Scientist: The target is an HxlR family transcriptional regulator from Bacteroidota.

Target sequence: MVEGNKIFYGKKACACAVSLDILGDRWTLIIIRDIFRGKNRFSQFLNESREGIASNIVVDRLKKLTSLDIINFRRKESDKKIKEYYLTDKGIDLYPIIYELQKWSIKHVEFEFTENTKKHNELTNELTAETFIEQFLDKYKKFRVEEFGL

Starting minibinder: PANFNEVGGLSDEDLDLIFDALYNNFDKSPPDLAAGVLKEMKKVGVSENITTEVLRLFFILMAQ

Backbone model:
């Protein structure tokens, strides 16, 4: 495995703190979640946001994640000015974190479920974490091959 | 939430094009960012009026 793409942190630190410096704002993991769910264009991240993300935050976070090689993009073949974003292998490795966030909030917080949360809750009652995560990631990887050839 | 519904005639395609230009110019000062976006949108045929209104809303949201 080639080590090219490692993010340079530059100092001695706790691994949890390193991860939080990259991922520890509200919006970064929400955008990653949305890409896992099939959103790939700016208008989708903005107009279909259940959490009401602001447009400048979408731009900033897309630039950050791209610069860190957590996501990348291709330009739409029919219109080369439009970026279509996808998760890199580095970005795909973040899904277990998103899984555990959902598990924690479903267990400990009283809130009204979206349809995605209802589906997640139903499937996690039937599957181990390992099996659910494997099946979800296999589905995304197949989607990425079909849509982006990667 | 960012809501560009107030901009008449703004399609999702126009929005994607304008925000591609915002991405490309994001690190510029506000006047240079706006000028760069307007220049790019003129090349692809997105209305100057639509682009100006999206930029206005974008800068308003940044100020919050």
């Amino acid at each position: 495995m080639v080590e090219g793409n490692k993010i340079f942190y530059g100092k001695k630190a706790c691994a949890c703190a390193v991860s939080l410096d990259i991922l520890g704002d509200r919006w970064t993991l929400i955008i990653i979640r949305d890409i896992f769910r099939g959103k790939n264009r700016f208008s989708q991240f903005l107009n279909e946001s259940r959490e009401g993300i602001a447009s400048n935050i979408v731009v900033d976070r897309l630039k950050k994640l791209t610069s860190l090689d957590i996501i990348n993009f291709r330009r739409k073949e029919s219109d080369k000015k439009i970026k279509e974003y996808y998760l890199t292998d580095k970005g795909i490795d973040l899904y277990p974190i998103i899984y555990e966030l959902q598990k924690w909030s479903i267990k400990h917080v009283e809130f009204e479920f979206t349809e995605n949360t209802k589906k997640h809750n139903e499937l996690t009652n039937e599957l181990t974490a390992e099996t659910f995560i494997e099946q979800f990631l296999d589905k995304y990887k197949k989607f990425r091959v079909e849509e982006f050839g990667l | 939430p960012a809501n560009f519904n107030e901009v008449g005639g703004l399609s999702d395609e126009d929005l994607d094009l304008i925000f591609d230009a915002l991405y490309n110019n994001f690190d510029k000062s506000p006047p240079d960012l706006a000028a760069g976006v307007l220049k790019e949108m003129k090349k692809v045929g997105v209305s100057e009026n639509i682009t100006t209104e999206v930029l206005r809303l974008f800068f308003i949201l940044m100020a919050q």

Colleague: Every structure and binding effect here is a computed prediction, not a measurement.

Scientist: Tell me what the binder replacements Phe19Ile and Asn24Glu together do to predicted affinity.

Colleague: They lower it. In the starting binder's first helix, Phe19 rests against the target's Phe42, Ser55 and Val59, while Asn24 hydrogen bonds to the target's Lys83. The mutant cannot be placed reliably on the target, so its contacts are unknown, and neither replacement can be blamed alone. The starting design remains the current lead.

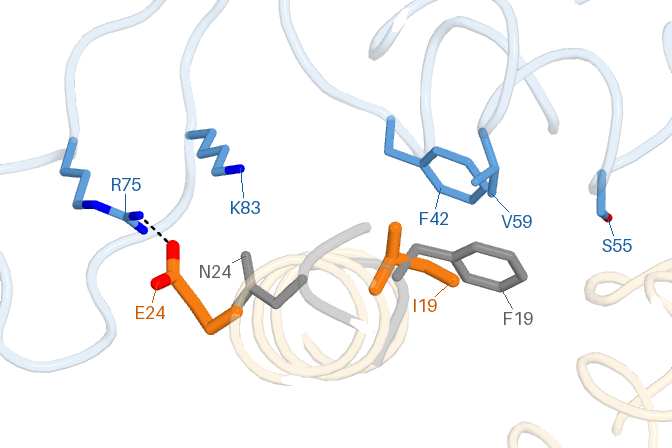
Phe19Ile and Asn24Glu, with old side chains in gray, new ones in orange, and target residues Phe42, Ser55, Val59, Arg75 and Lys83 in blue. Dashes in these pictures mark polar contacts in a single prediction; the text goes by what most predictions agree on, which may be fewer bonds.

Scientist: Real talk, is Pro1Tyr with Phe58Ser bad news for binding?

Colleague: Yes, predicted binding suffers. Binder position 1, in a loop, has no lasting contact either way. Phe58, in the third helix, lies against the target's Ser55 and Asn56, and serine loses that contact. The binder's Leu17, Phe19 and Tyr23 also change contacts. Losing the ring is the likelier cause, though it isn't tested alone.

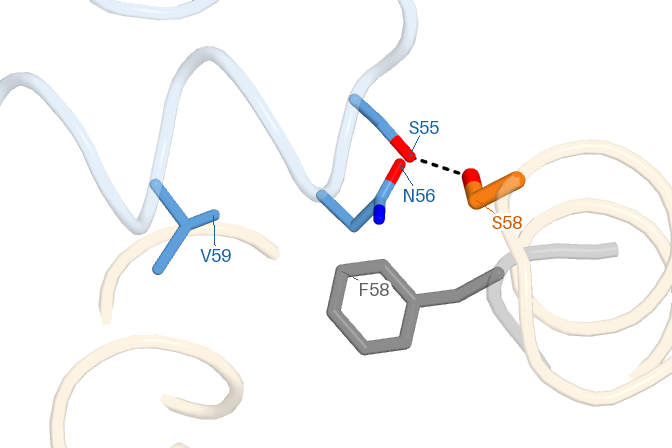
Phe58Ser beside target residues Ser55, Asn56 and Val59.

Scientist: Would Ala2Pro with Met62Val hurt how this binder sticks?

Colleague: No, the prediction shows no real effect. The binder's loop residue Ala2 only grazes the target's Leu46 and Gly52 through Ser55, and proline makes no stable contact. In the third helix, Val62 meets the target's Asn56 more fully than methionine does, while binder Leu15 loses target Phe42. Neither replacement is kept.

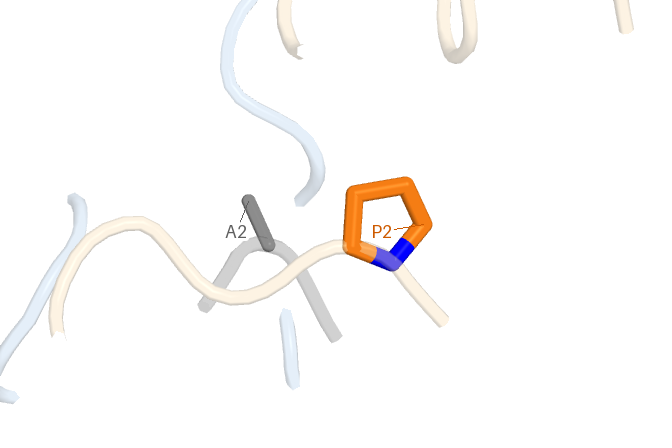
Ala2Pro, with the old binder superimposed on the new pose and no target residue near enough to draw.

Scientist: Does the Leu22Ile mutant bind less well than the current lead?

Colleague: No, it's predicted to bind far better. Leu22, in the first helix, has no consistent target contact, whereas isoleucine just brushes the target's Val59. The binder's Glu13 also gains contact with target Ile82. Such small changes don't explain so large a gain. This mutant becomes the current lead.

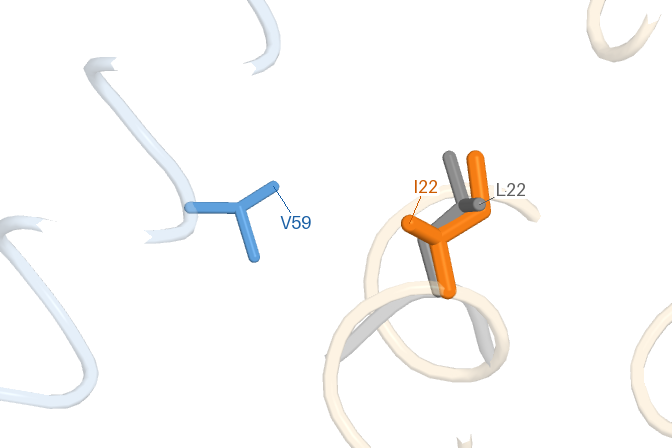
Leu22Ile near target residue Val59.

Scientist: Tell me what Phe19Ile does to affinity on its own.

Colleague: It lowers predicted affinity sharply. The binder's phenylalanine spans the target's Phe42, Ser55 and Val59, but isoleucine reaches only Phe42. Both are hydrophobic, so the likely trouble is shape: isoleucine is shorter and branches close to the backbone.

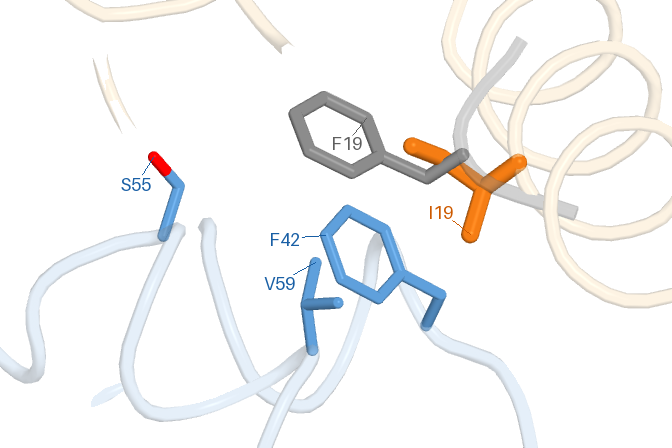
Phe19Ile with target residues Phe42, Ser55 and Val59.

Scientist: Is Phe19Arg with Asp20Ala bad news for binding?

Colleague: Yes, modelled binding suffers badly. In the current lead, Phe19 covers the patch around the target's Phe42, and neighbouring Asp20 forms salt bridges with the target's Arg75 and Lys83. No trustworthy bound arrangement emerges for the mutant. Putting a charge on a largely hydrophobic patch could be costly, as could removing the acid, and this mutant can't separate the two.

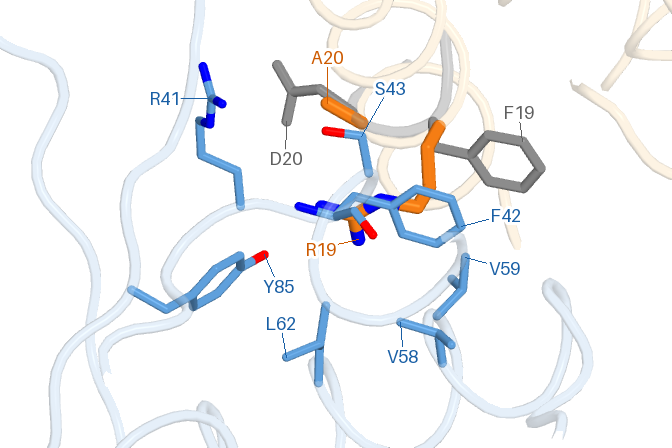
Phe19Arg and Asp20Ala overlaid on the earlier design's pose, with target residues including Arg41, Phe42, Val59, Leu62 and Tyr85.

Scientist: Would Glu13Gln with Asp20Leu hurt the binder's hold?

Colleague: Yes, it's predicted to hurt. Glu13, in the first helix, touches the target's Ile82 but sits near the like charge of its Asp79, to which glutamine hydrogen bonds instead. The binder's Leu20 leans on target Lys81 and Lys83, without the salt bridges to Arg75 and Lys83. Losing those may outweigh any relief from repulsion, though other contacts along the helix shift too.

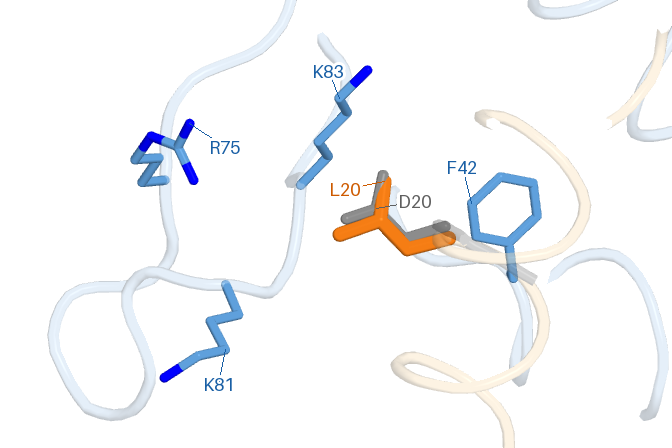
Asp20Leu with target residues Phe42, Arg75, Lys81 and Lys83.

Scientist: Does the Tyr23Trp mutant bind less well than the current lead?

Colleague: Yes, far less well in the prediction. Tyr23, in the first helix, sits against the target's Val59, Leu62 and Lys63. Tryptophan gives up Val59 and adds the target's Thr66, Phe73, Lys83 and Tyr85, while binder Phe26 loses target Asp60. The larger ring may disturb the fit around it, so touching more residues need not help.

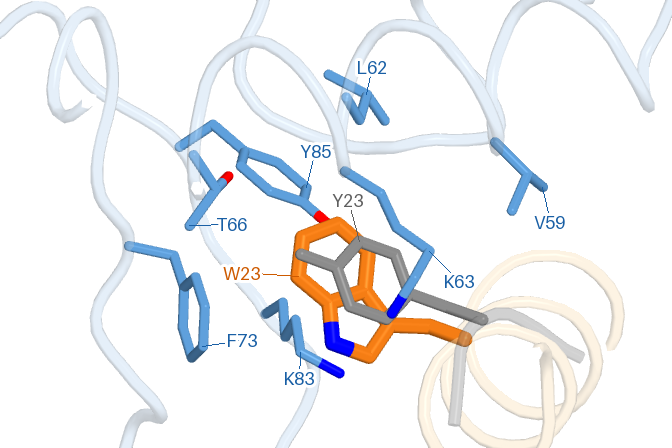
Tyr23Trp among target residues Val59, Leu62, Lys63, Thr66, Phe73, Lys83 and Tyr85.

Scientist: Tell me what Asp12Leu does to affinity.

Colleague: It's expected to lower it. Asp12, early in the first helix, contacts the target's Ser43 and hydrogen bonds to its Asn47. Leucine's side chain cannot make that bond and only skims both residues, and the binder's Glu13 and Leu15 lose contacts too. This polar spot seems to prefer a polar partner.

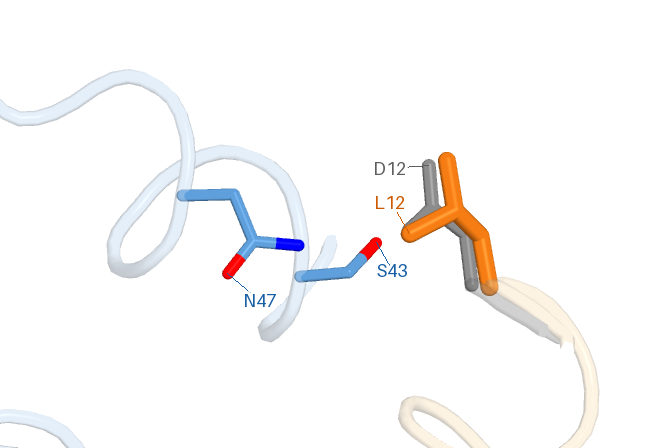
Asp12Leu beside target residues Ser43 and Asn47.

Scientist: Real talk, is Leu15Met with Phe19Met bad news?

Colleague: No, good news: predicted binding rises. In the first helix, Leu15 touches the target's Phe42 and Ser43, whereas Met15 reaches its Ser43, Leu46 and Asn47. Met19 keeps target Phe42 and Ser55 but lets go of Val59. The binder's Asp16 gains a hydrogen bond to the backbone of target Phe42, and binder Tyr23 now touches that residue too. Flexible methionines may let the helix settle better, though this mutant alone can't divide the credit. Both join Ile22 in the current lead.

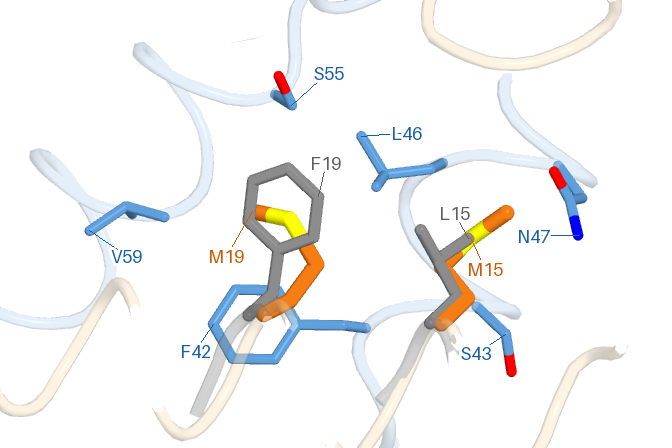
Leu15Met and Phe19Met with target residues Phe42, Ser43, Leu46, Asn47, Ser55 and Val59.

Scientist: Would Phe26Lys hurt how the binder sticks?

Colleague: Yes, it's predicted to hurt a great deal. Phe26, in the loop after the first helix, lies across the target's Val59, Asp60 and Lys63. Lysine keeps Val59 and forms a salt bridge with Asp60, but loses Lys63, and binder Met62 parts from target Asn56. The new charge pair apparently cannot make up for a broad aromatic face.

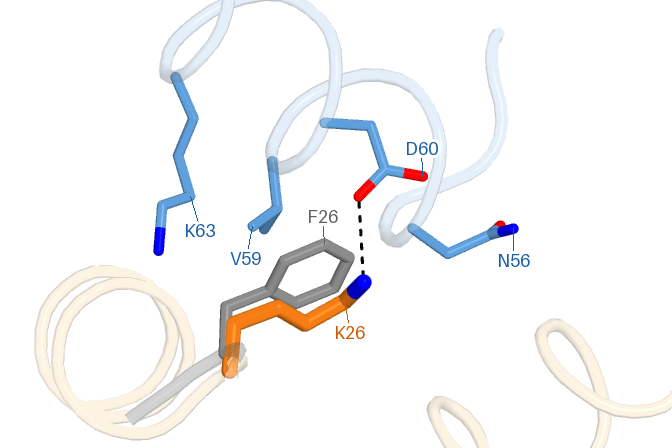
Phe26Lys with target residues Asn56, Val59, Asp60 and Lys63.

Scientist: Does the Ile22Trp mutant bind less well than the current lead?

Colleague: Yes, its computed binding is much weaker. Isoleucine only brushes the target's Val59, while tryptophan presses on both Asn56 and Val59. The binder's Phe4 and Asn5 gain contacts, but its Tyr23 loses target Val59, its Met15 loses target Asn47, and its Asp16 loses the bond to the target's Phe42 backbone. The bulk probably nudges the first helix out of place.

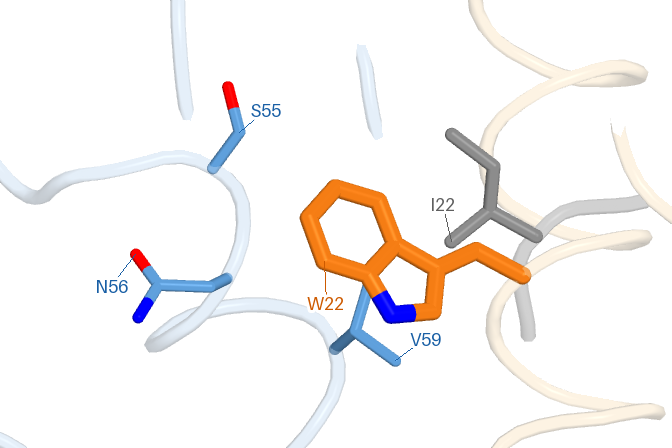
Ile22Trp with target residues Ser55, Asn56 and Val59.

Scientist: Tell me what Met19Phe does to affinity.

Colleague: It lowers it in the prediction. The restored ring adds the target's Val59 to Phe42 and Ser55, but binder Tyr23 loses target Phe42 and Val59, and binder Asp16 loses its bond to the Phe42 backbone. This isolates position 19: with Met15 present, methionine is favored, perhaps because it leaves its neighbours room.

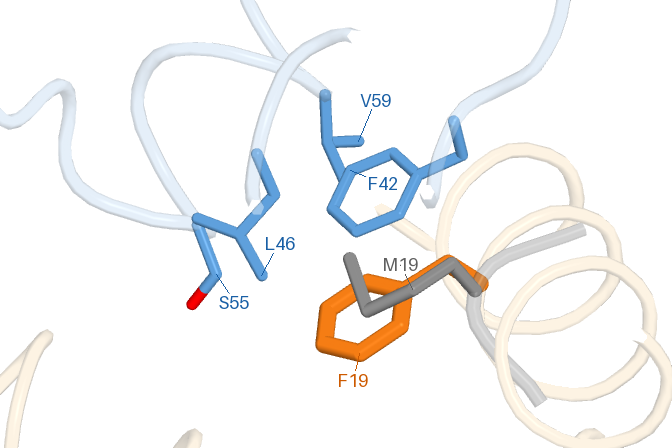
Met19Phe with target residues Phe42, Leu46, Ser55 and Val59.

Scientist: Is Asp16Glu bad news for binding?

Colleague: Yes, predicted binding suffers severely. From the first helix, Asp16 forms a salt bridge with the target's Arg41, touches its Ile82, and hydrogen bonds to its Ser43 side chain and the backbone of Phe42 and Ser43. The mutant has no dependable pose to inspect. Since the charge is unchanged, glutamate's extra length presumably spoils a precise geometry.

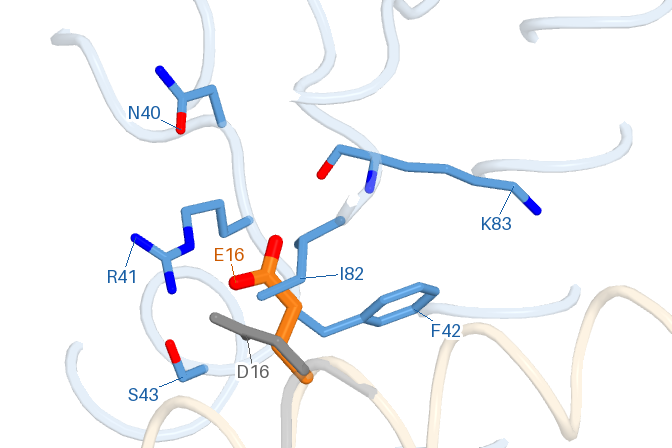
Asp16Glu overlaid on the earlier design's pose, with target residues including Arg41, Phe42, Ser43 and Ile82.

Scientist: Would Phe26Met hurt the binder's hold?

Colleague: Yes, it's expected to. Methionine in this loop keeps the target's Val59 but loses Asp60 and Lys63, although the binder's Asp27 gains a salt bridge with that lysine. Like Phe26Lys, it suggests that a slender chain covers this surface less well than a ring.

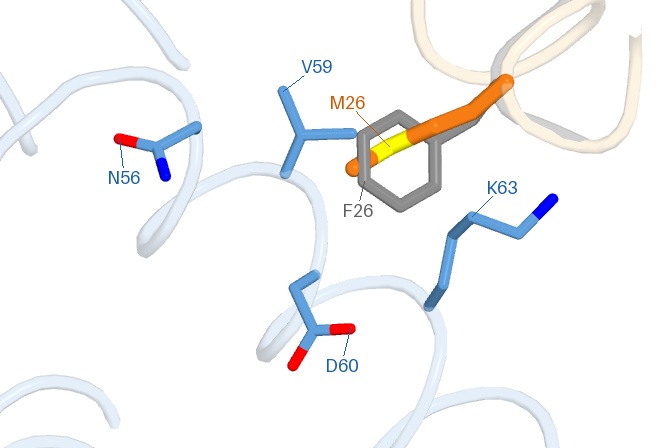
Phe26Met with target residues Asn56, Val59, Asp60 and Lys63.

Scientist: Does the Leu61Asp mutant bind less well than the current lead?

Colleague: No, it's predicted to bind far better. Leu61, in the third helix, simply rests on the target's Ala54. Aspartate keeps that contact and hydrogen bonds to the backbone and side chain of target Ser55. Binder Pro1 also settles against target Gly52 and Ala54, while the binder's Asp12 and Met15 lose some contacts. The new hydrogen bonds plausibly drive the gain, and Asp61 joins the current lead.

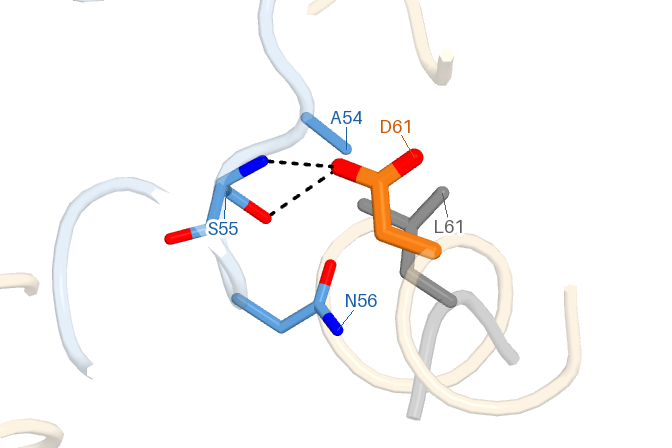
Leu61Asp with target residues Ala54, Ser55 and Asn56.

Scientist: Tell me what Asp16Thr with Leu17Glu does to affinity.

Colleague: It lowers predicted affinity greatly. Threonine loses aspartate's salt bridge and hydrogen bonds to the target's Arg41 through Ser43, lying against its Lys81, Ile82 and Lys83 instead. Next along the binder's helix, Leu17 touches target Lys80 and Ile82, whereas glutamate meets only Lys81. Binder Asp12 picks up bonds to target Arg41 and Ser43, evidently without compensating. Losing Asp16 is a likely cause, but Leu17Glu may contribute.

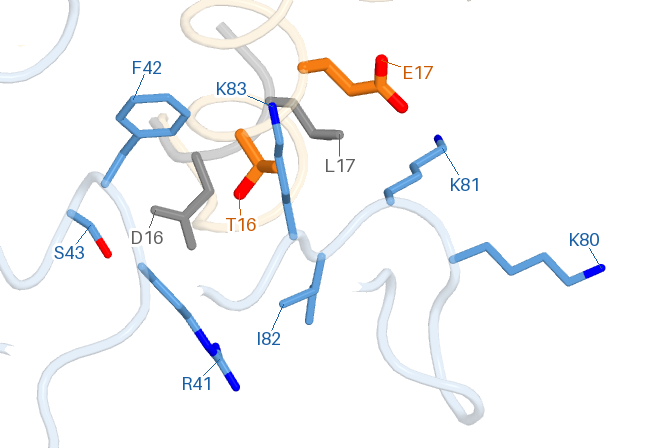
Asp16Thr and Leu17Glu with target residues Arg41 through Ser43 and Lys80 through Lys83.

Scientist: Which design ranks best overall?

Colleague: The one carrying Leu15Met, Phe19Met, Leu22Ile and Leu61Asp, which is predicted to bind far better than the start.

Its sequence: PANFNEVGGLSDEDMDLIMDAIYNNFDKSPPDLAAGVLKEMKKVGVSENITTEVLRLFFIDMAQ

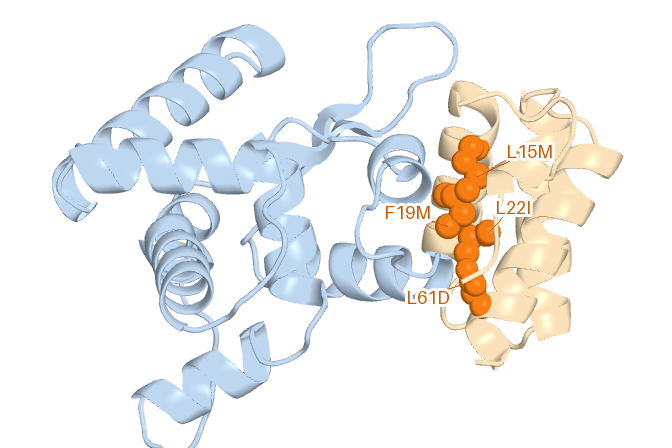
The whole final complex, with the target in pale blue, the binder in pale orange, and side chains that differ from the start as orange spheres.

Scientist: So what does this target want from a binder?

Colleague: The predictions favor well-placed aspartates. Binder Asp16 engages the target's Arg41 through Ser43, Asp20 pairs with target Arg75 and Lys83, and Asp61 hydrogen bonds to target Ser55. The case for Asp20 rests on double mutants. Aspartate also beats leucine at binder position 12, beside target Ser43.

For the hydrophobic contacts, they favor a flexible methionine at binder position 19, against target Phe42, Leu46 and Ser55, alongside Met15, whose own contribution is uncertain. They prefer a compact isoleucine at 22, and Tyr23 and Phe26 over the target helix around Val59 and Lys63. Binder Phe58 is probably worth keeping against target Ser55 and Asn56.

They argue against tryptophan at binder positions 22 and 23, isoleucine at 19, trading the ring at 26 for lysine or methionine, and lengthening Asp16 even with its charge intact.